# Refining a nanobody against a clostridial DUF739 family protein

The surface this nanobody covers is a largely hydrophobic patch on a DUF739 family protein from Clostridia. Isoleucines on short helices form its middle, while the surrounding loops supply aromatic and acidic side chains.

The target sequence, which may be one domain of the protein: MDYIFDYSKLKGRTKEQGWTQEAIAERIGISSSAYSTKINNIYEFTQNEIIAIIDCLDIPINEIPAYFFTEKVQKTKQKERTMMNERN

The starting nanobody (VHH): QVQLQESGGGLVQAGGSLRLSCAASGGISGILLMGWFRQAPGKEREFVAASIWSIPRTYYADSVRGRFTISRDNAKNTVYLEMNSLKPEDTAVYYCAALVISPSPSGRKGLYWFWGQGTQVTVSS

Structure prediction before any mutation:
């Protein structure tokens, strides 16, 4: 099973900090279309891209994995997701 | 996989200074950042300072800002923590930490924290 990442926190932080996706793509040195392919799970972010995004968005140290490596829940796992969310 | 070796802990009087070192070896190619956390008795481990590996970006906890300085020597794969104006509240086990894009010990690609064994820093009044 391939992992698909949930970039909701990244998208939210980007908007919160006043960046368009075009602007953040330009700041990290890639095209808007390349950025779109990464945020839509077509390609993975590189190490350098992750570093540039962390710097640009001032992401807190302890939250970095959540922005880039939060696994997206598949629909066939919706019952298990509900049970996980209710564990707390 | 990355291995971290700390040194430089010890006993020092309040107002004194201490320098911690942490050398990284093994699977170092995926290191995003290295830094320091600390844990005092009865408390949770807390962030102290970190340096991004490939750009000159540093982070500090508010409680140490202005007193501690993190630096790195890329040629030696080593980070340093210069601790000045030490207070009894700084007493803790200090852990070197690295955040690494892996395949790590588990083999699954992701971001993983790796930890040193810890070094005791004791600040007496």
């Amino acid at each position: 099973m391939d992992y698909i990442f949930d970039y909701s926190k990244l998208k939210g932080r980007t908007k919160e900090q006043g960046w368009t996706q075009e602007a953040i793509a330009e700041r990290i040195g890639i095209s808007s279309s390349a950025y779109s392919t990464k945020i839509n799970n077509i390609y993975e972010f590189t190490q350098n891209e992750i570093i540039a995004i962390i710097d640009c968005l001032d992401i807190p140290i302890n939250e970095i994995p959540a922005y880039f490596f939060t696994e997206k829940v598949q629909k066939t796992k919706q019952k298990e997701r509900t049970m996980m969310n209710e564990r707390n | 996989q990355v291995q971290l070796q700390e040194s430089g802990g010890g006993l020092v009087q309040a107002g004194g200074s201490l320098r911690l070192s942490c050398a990284a070896s093994g699977g170092i190619s995926g290191i995003l950042l290295m830094g320091w956390f600390r844990q005092a008795p009865g408390k949770e481990r807390e962030f102290v300072a970190a340096s991004i590996w490939s750009i000159p970006r540093t982070y500090y906890a508010d409680s140490v800002r202005g007193r501690f300085t993190i630096s790195r020597d890329n040629a030696k794969n080593t980070v340093y923590l210069e601790m000045n104006s030490l207070k009894p509240e700084d007493t803790a086990v200090y852990y070197c930490a690295a955040l690494v894009i892996s395949p790590s010990p588990s083999g699954r690609k992701g971001l993983y924290w790796f930890w040193g064994q810890g070094t005791q820093v004791t600040v007496s009044s």

Residues are numbered sequentially along each chain, not by an antibody scheme. All structures and changes in binding come from a computational model that evaluates predicted interfaces, not from measurement.

At the start, the binder's L32, I52 and I55 gather around target I51, and its F47, Y59 and W113 around target I61. Binder R57 pairs with target D55 and D58, while CDR3 reaches target Y3, Q47, I64, P65 and F69. Each variant is built on, and compared with, the best design so far, called the reference. Substitutions always refer to the binder.

## 1. P105E

P105E is predicted to be tolerated, with binding about the same. Neither proline nor glutamate at this CDR3 position makes steady contact with the target, so the new charge appears to have no partner. The starting design remains the reference.

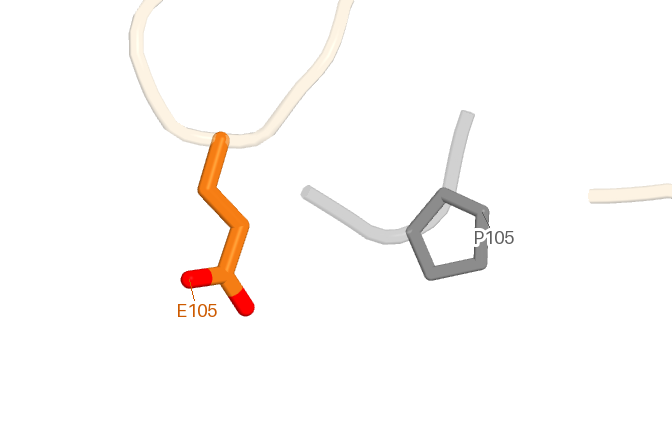
Close-up of P105E with no target residue near enough to draw; in these views the old side chain is gray, the new one orange and target residues blue. In every panel, a dashed line is a polar contact in that particular model; only those that persist from model to model count as bonds in the text.

## 2. L32Q + I55F

With L32Q + I55F, predicted binding is reduced. In the reference, L32 in CDR1 lies against target Q47 and I51, and I55 in CDR2 against target I51 and D55. The variant cannot be placed reliably. A polar amide or a bulky ring may suit the surroundings of I51 poorly, but their effects cannot be separated, and neither is kept.

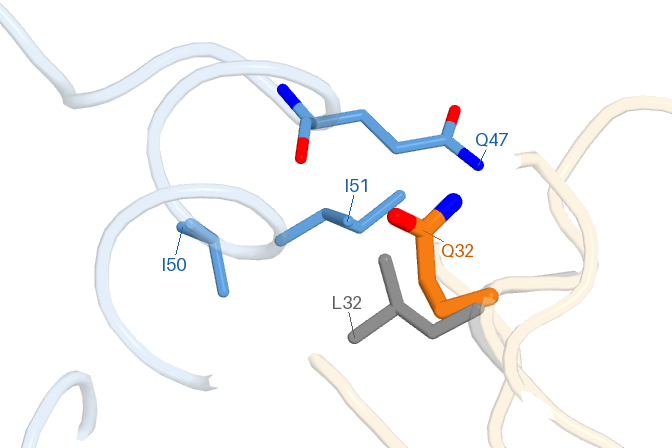
Overlay of L32Q with target Q47, I50 and I51.

## 3. I101V + K109Y

I101V + K109Y is expected to be a weaker binder. Both positions are in CDR3, where I101 rests on target Q47 and K109 only grazes target E44. One side chain shrinks and the other turns aromatic, but without a dependable binding geometry it is unclear which matters. The reference stays.

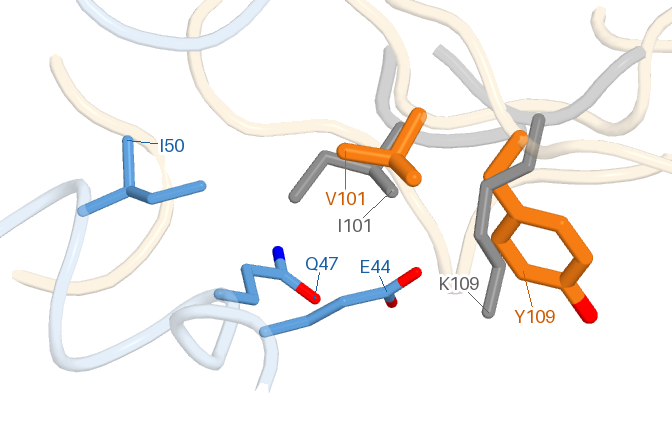
Overlay of K109Y and I101V with target E44, Q47 and I50.

## 4. K109P

K109P is predicted to be advantageous. Where lysine brushed target E44, proline settles against target F5. Its ring suits an aromatic partner and may also steady the loop.

Elsewhere, binder F37 meets target N62 and binder Y59 forms a hydrogen bond to target D55. Binder I55 leaves target I51 and D55, and binder R57 loses its salt bridge to D58, so the effect is more than local. This variant becomes the reference.

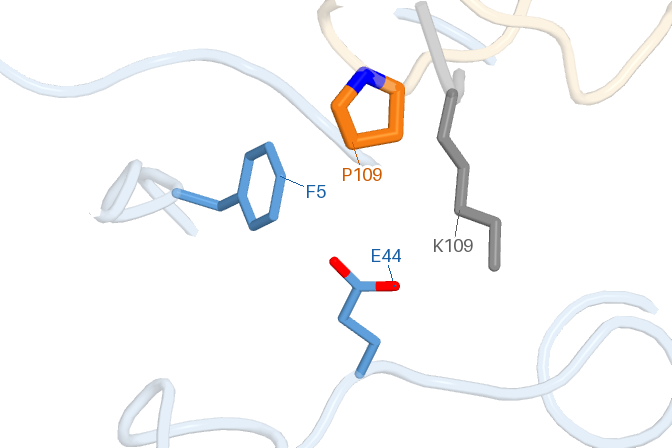
K109P with target F5 and E44.

## 5. S106K

S106K is predicted to be damaging. The CDR3 serine has no steady target partner, and the lysine variant yields no trustworthy arrangement of the complex. The contacts do not explain this result, and the reference keeps serine.

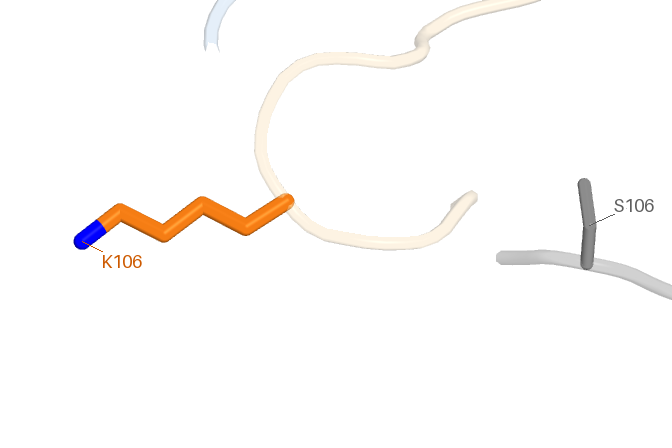
Overlay of S106K, with no target residue close enough to draw.

## 6. W53Y + S54G + I101L + S106K

For W53Y + S54G + I101L + S106K, predicted binding is improved. In CDR3, L101 keeps the contact with target Q47 and adds I50 and F69, perhaps because leucine branches farther from the backbone. In CDR2, Y53 skims target I51, which tryptophan did not steadily touch, and G54 gives up serine's faint contacts with target N48 and I51. K106 has no steady partner.

Binder L32 gains target I50 and binder I55 regains I51 and D55, while the new F37 and Y59 contacts of variant 4 disappear. L101 is a plausible contributor, but none is isolated. All four enter the reference, including S106K, which was unfavorable alone.

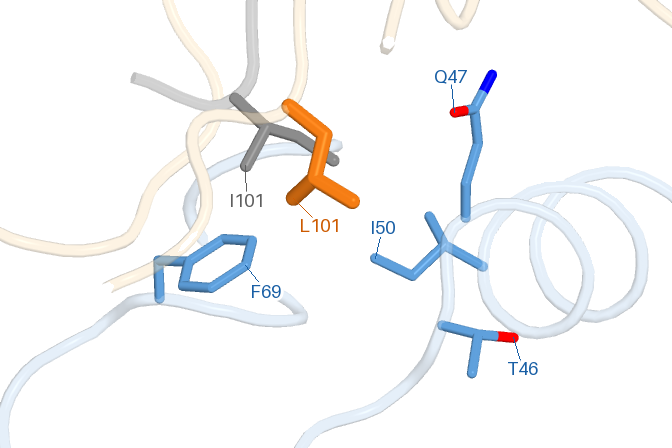
I101L with target T46, Q47, I50 and F69.

## 7. P109V + G110Y

P109V + G110Y is expected to be a much weaker binder. P109, by now seated on target Y3 and F5, becomes a valine that just reaches target E44 and F69. Y110 only skims target F5, F69 and E71, where glycine grazed F69.

The binder shifts, its R57 leaning on target D55 and its L32 losing I50. Replacing proline and glycine together may distort CDR3. Both substitutions are dropped.

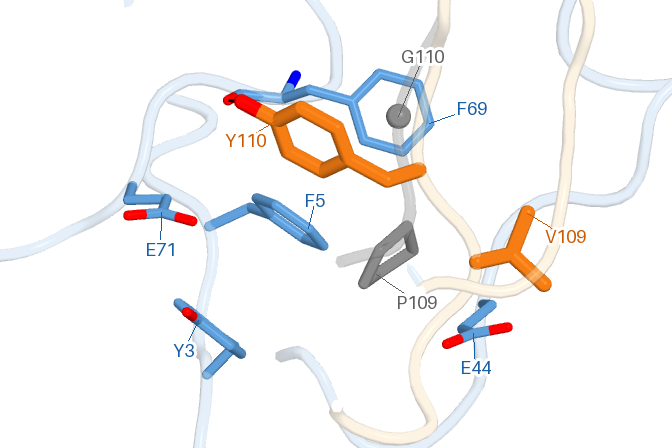
P109V and G110Y with target Y3, F5, E44, F69 and E71.

## 8. Y59H + L101T

Y59H + L101T reduces predicted binding. In CDR2, histidine preserves tyrosine's contact with target I61. T101 retains target Q47 but loses I50 and F69, and a new contact between binder L99 and target P65 does not make up the difference. Threonine may be too short and polar here, although H59 could also contribute. The reference is retained.

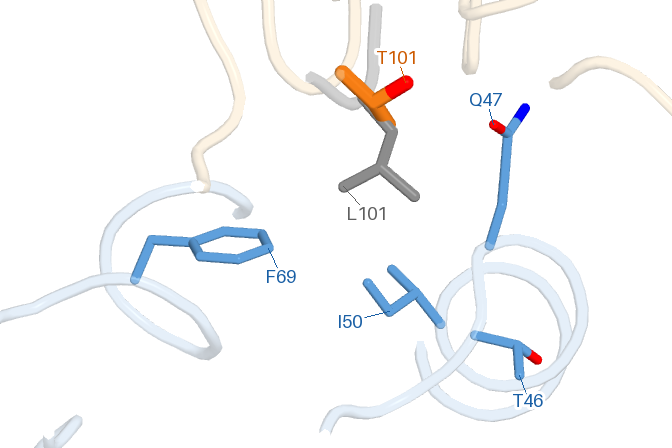
L101T with target T46, Q47, I50 and F69.

## 9. L33F + R108P

L33F + R108P is predicted to be severely damaging. L33 in CDR1 lightly touches target I61 and I64, while R108 in CDR3 lies along target Y3 and E71 and forms a salt bridge with E71. No convincing complex emerges for the variant. Proline cannot supply that charge and phenylalanine needs extra room, so either could be responsible. Neither is kept.

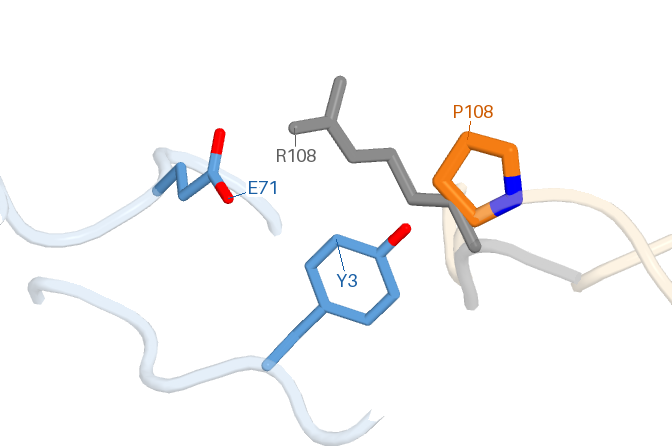
R108P with target Y3 and E71.

## 10. P109Y

Predicted binding falls sharply with P109Y. Tyrosine keeps target F5, adds E44 and F69, and forms a hydrogen bond to the backbone of target F45. However, it loses target Y3, and binder L32 loses I50.

A richer set of local contacts need not make a better interface. Proline's compact shape or backbone restraint may matter more, and it stays in the reference.

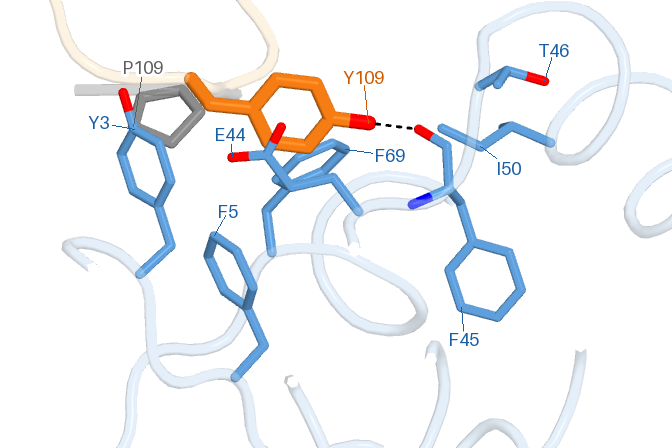
P109Y with target residues including Y3, F5, E44, F45 and F69.

## 11. S104D

S104D leaves predicted binding essentially unchanged. The CDR3 serine forms a hydrogen bond to target E44, whereas aspartate, which shares that residue's charge, makes no steady contact. The bond therefore seems dispensable, but with no gain the reference keeps S104.

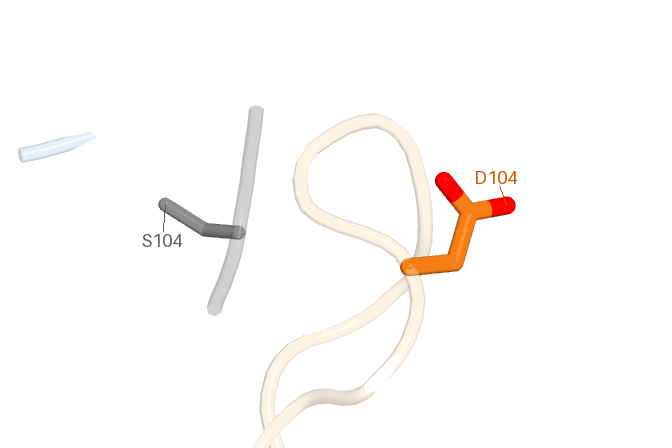
Overlay of S104D, with no target residue near enough to draw.

## 12. L33P + R108T

L33P + R108T is expected to bind far more weakly. The light touch of L33 on target I61 and I64 is again at stake, along with the hold of R108 on Y3 and E71, and the variant finds no reliable placement. Threonine lacks arginine's reach and charge, and proline may disturb the backbone at position 33. Their shares are unknown, and both are discarded.

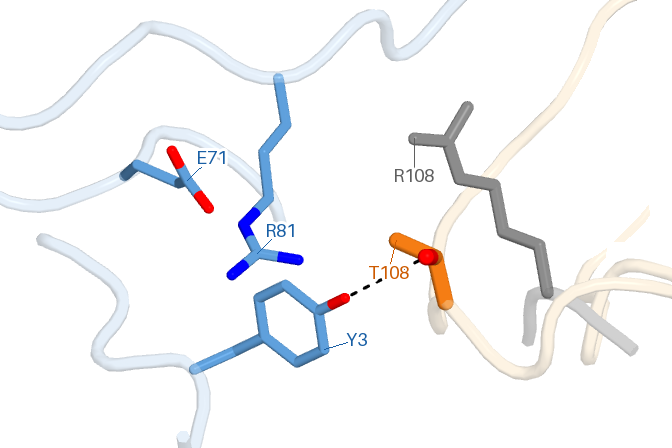
R108T with target Y3, E71 and R81.

## 13. L32H

L32H is predicted to be highly damaging. Leucine nestles among target Q47, I50 and I51, and with histidine the binding geometry becomes uncertain. A polar ring probably matches these isoleucines poorly, which also fits the glutamine in variant 2. L32 stays.

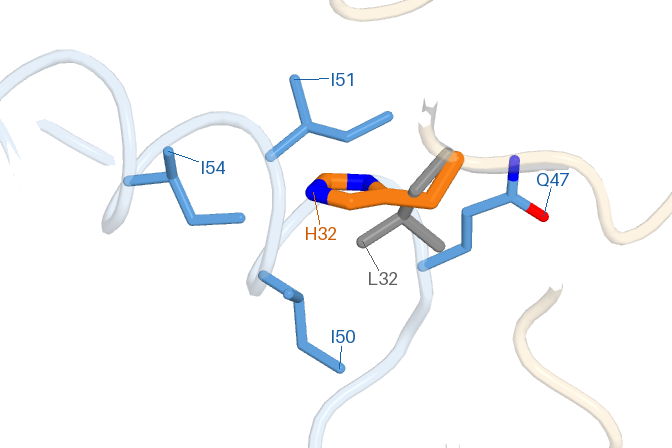
Overlay of L32H with target Q47, I50, I51 and I54.

## 14. I52V

I52V is expected to be a stronger binder. The smaller CDR2 side chain still rests on target I51. Binder Y59 gains target P60, while binder L32 loses I51. Removing a carbon may let the surfaces settle differently, though the contacts give no clear cause. V52 joins the reference.

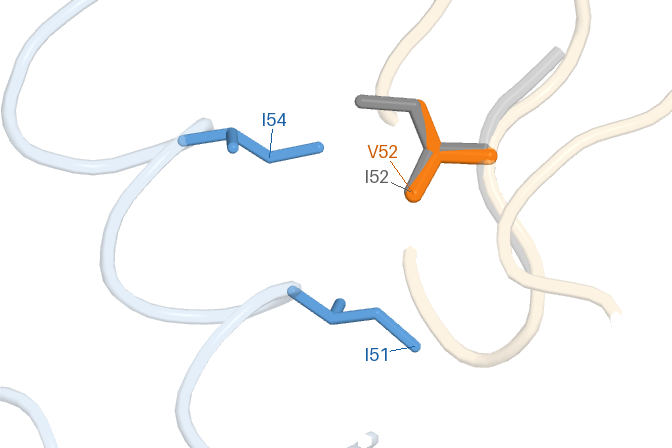
I52V with target I51 and I54.

## 15. L33Y

With L33Y, predicted binding is greatly reduced. L33 now sits against target I61, and the tyrosine variant cannot be positioned with confidence. A large ring with a polar tip may not fit this hydrophobic spot. The reference keeps leucine.

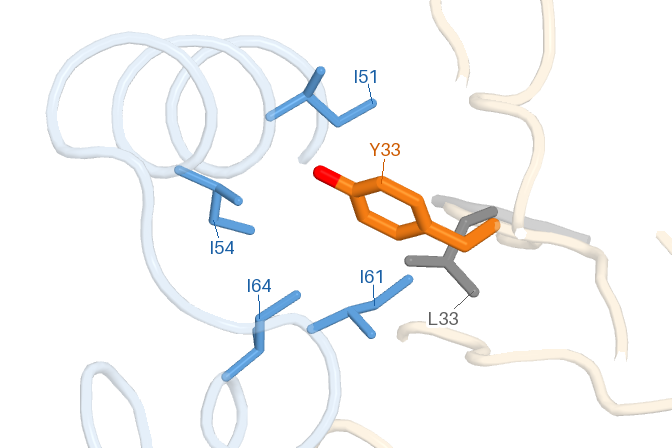
L33Y with target I51, I54, I61 and I64.

## 16. A50L + Y53I + R108Y + P109D

A50L + Y53I + R108Y + P109D is predicted to be very damaging. In the reference CDR2, A50 grazes target I61 and Y53 grazes Q47 and I51. In CDR3, R108 holds target Y3 and E71, and P109 holds Y3 and F5.

The variant has no dependable fit. Removing a salt bridge and placing an acid near aromatic and acidic residues are plausible costs, but no single substitution can be blamed. None is carried forward.

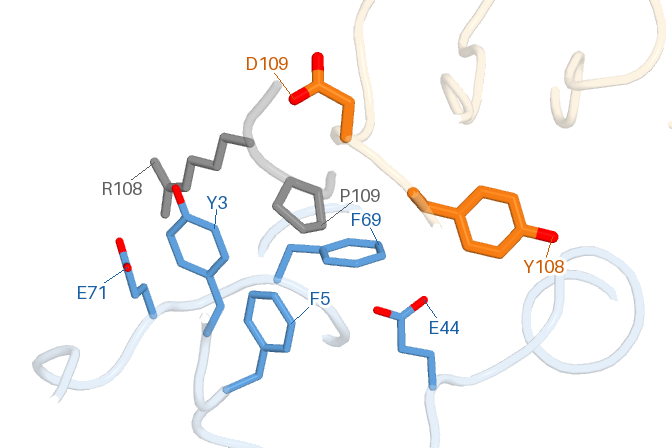
Overlay of R108Y and P109D with target Y3, F5, E44, F69 and E71.

## 17. I28T + P103R

I28T + P103R improves predicted binding. Position 28 in CDR1 has no steady target contact before or after. In CDR3, P103 only brushed target E44, whereas the long, positive arginine forms a salt bridge with it. That is the likeliest explanation, though R103 is not tested alone. Both substitutions pass into the reference.

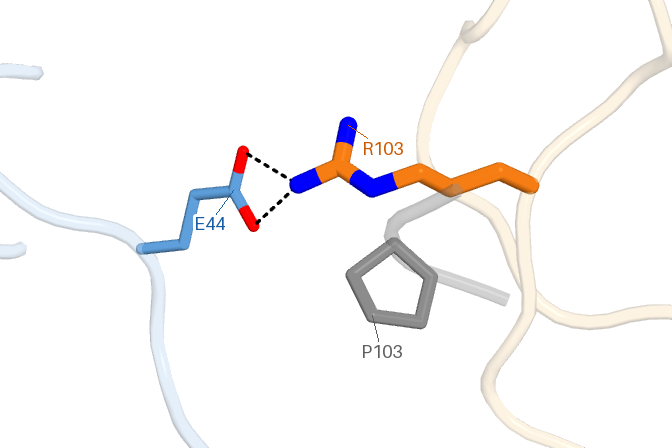
Overlay of P103R with target E44.

## 18. L33F

L33F is expected to be a far weaker binder. Phenylalanine maintains leucine's contact with target I61, but binder V52 loses a contact it has in the reference, with target I54. The ring may crowd its neighbors. Since tyrosine also fared badly, shape seems to matter here beyond hydrophobicity. The reference stands.

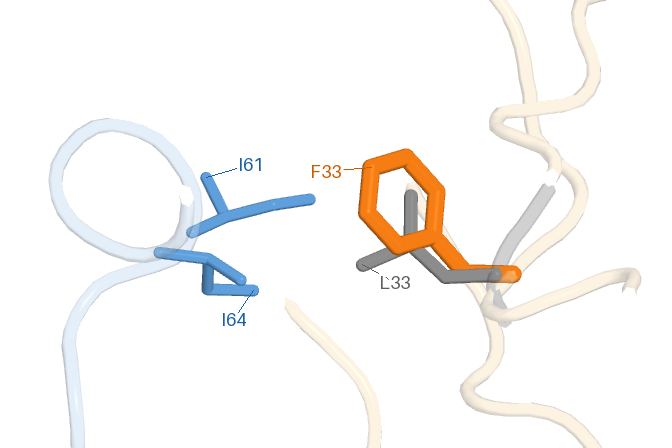
L33F with target I61 and I64.

## The final design

The best design is variant 17, which carries I28T + I52V + W53Y + S54G + I101L + P103R + S106K + K109P. It is predicted to bind far better than the starting nanobody, with a confidently modelled interface.

Its sequence: QVQLQESGGGLVQAGGSLRLSCAASGGTSGILLMGWFRQAPGKEREFVAASVYGIPRTYYADSVRGRFTISRDNAKNTVYLEMNSLKPEDTAVYYCAALVLSRSPKGRPGLYWFWGQGTQVTVSS

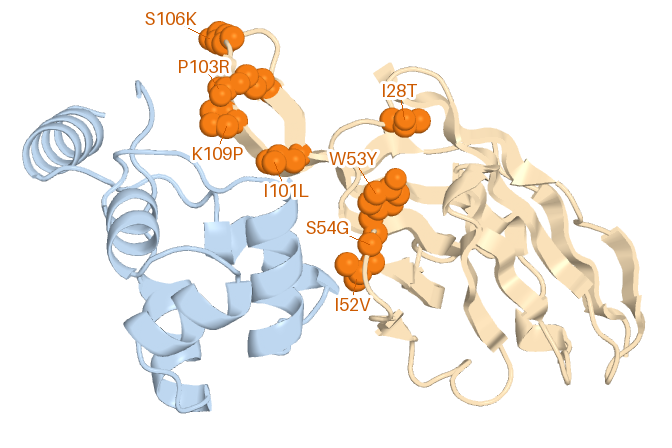
The final complex, with the target pale blue, the binder pale orange and side chains that differ from the start as orange spheres.

## What this target wants from a binder

The predictions favor moderately sized aliphatic side chains over the target's isoleucines: binder L32 on I50, L33 on I61, V52 on I51 and I54, and L101 on Q47, I50 and F69. Binder F47, Y59 and W113 also surround target I61, while L99 and L111 cover I64, although these are not varied individually. On target Y3 and F5, proline is the preferred residue among those tried at binder position 109.

Around the edge, the favored design meets target acids with arginines: R57 at D55 and D58, R103 at E44, and R108 near E71 and Y3. R108 is only ever replaced alongside other residues, and in the final model it forms a hydrogen bond to the backbone of target F69 in place of its salt bridge, so its charge is not shown to be essential.

The predictions disfavor polar residues at binder position 32, aromatic rings at 33 and tyrosine at 109, and more tentatively shorter side chains at 101. Positions 104 and 105 each accept an acid without benefit. Throughout, a close fit across the whole patch appears to count for more than extra contacts at one position.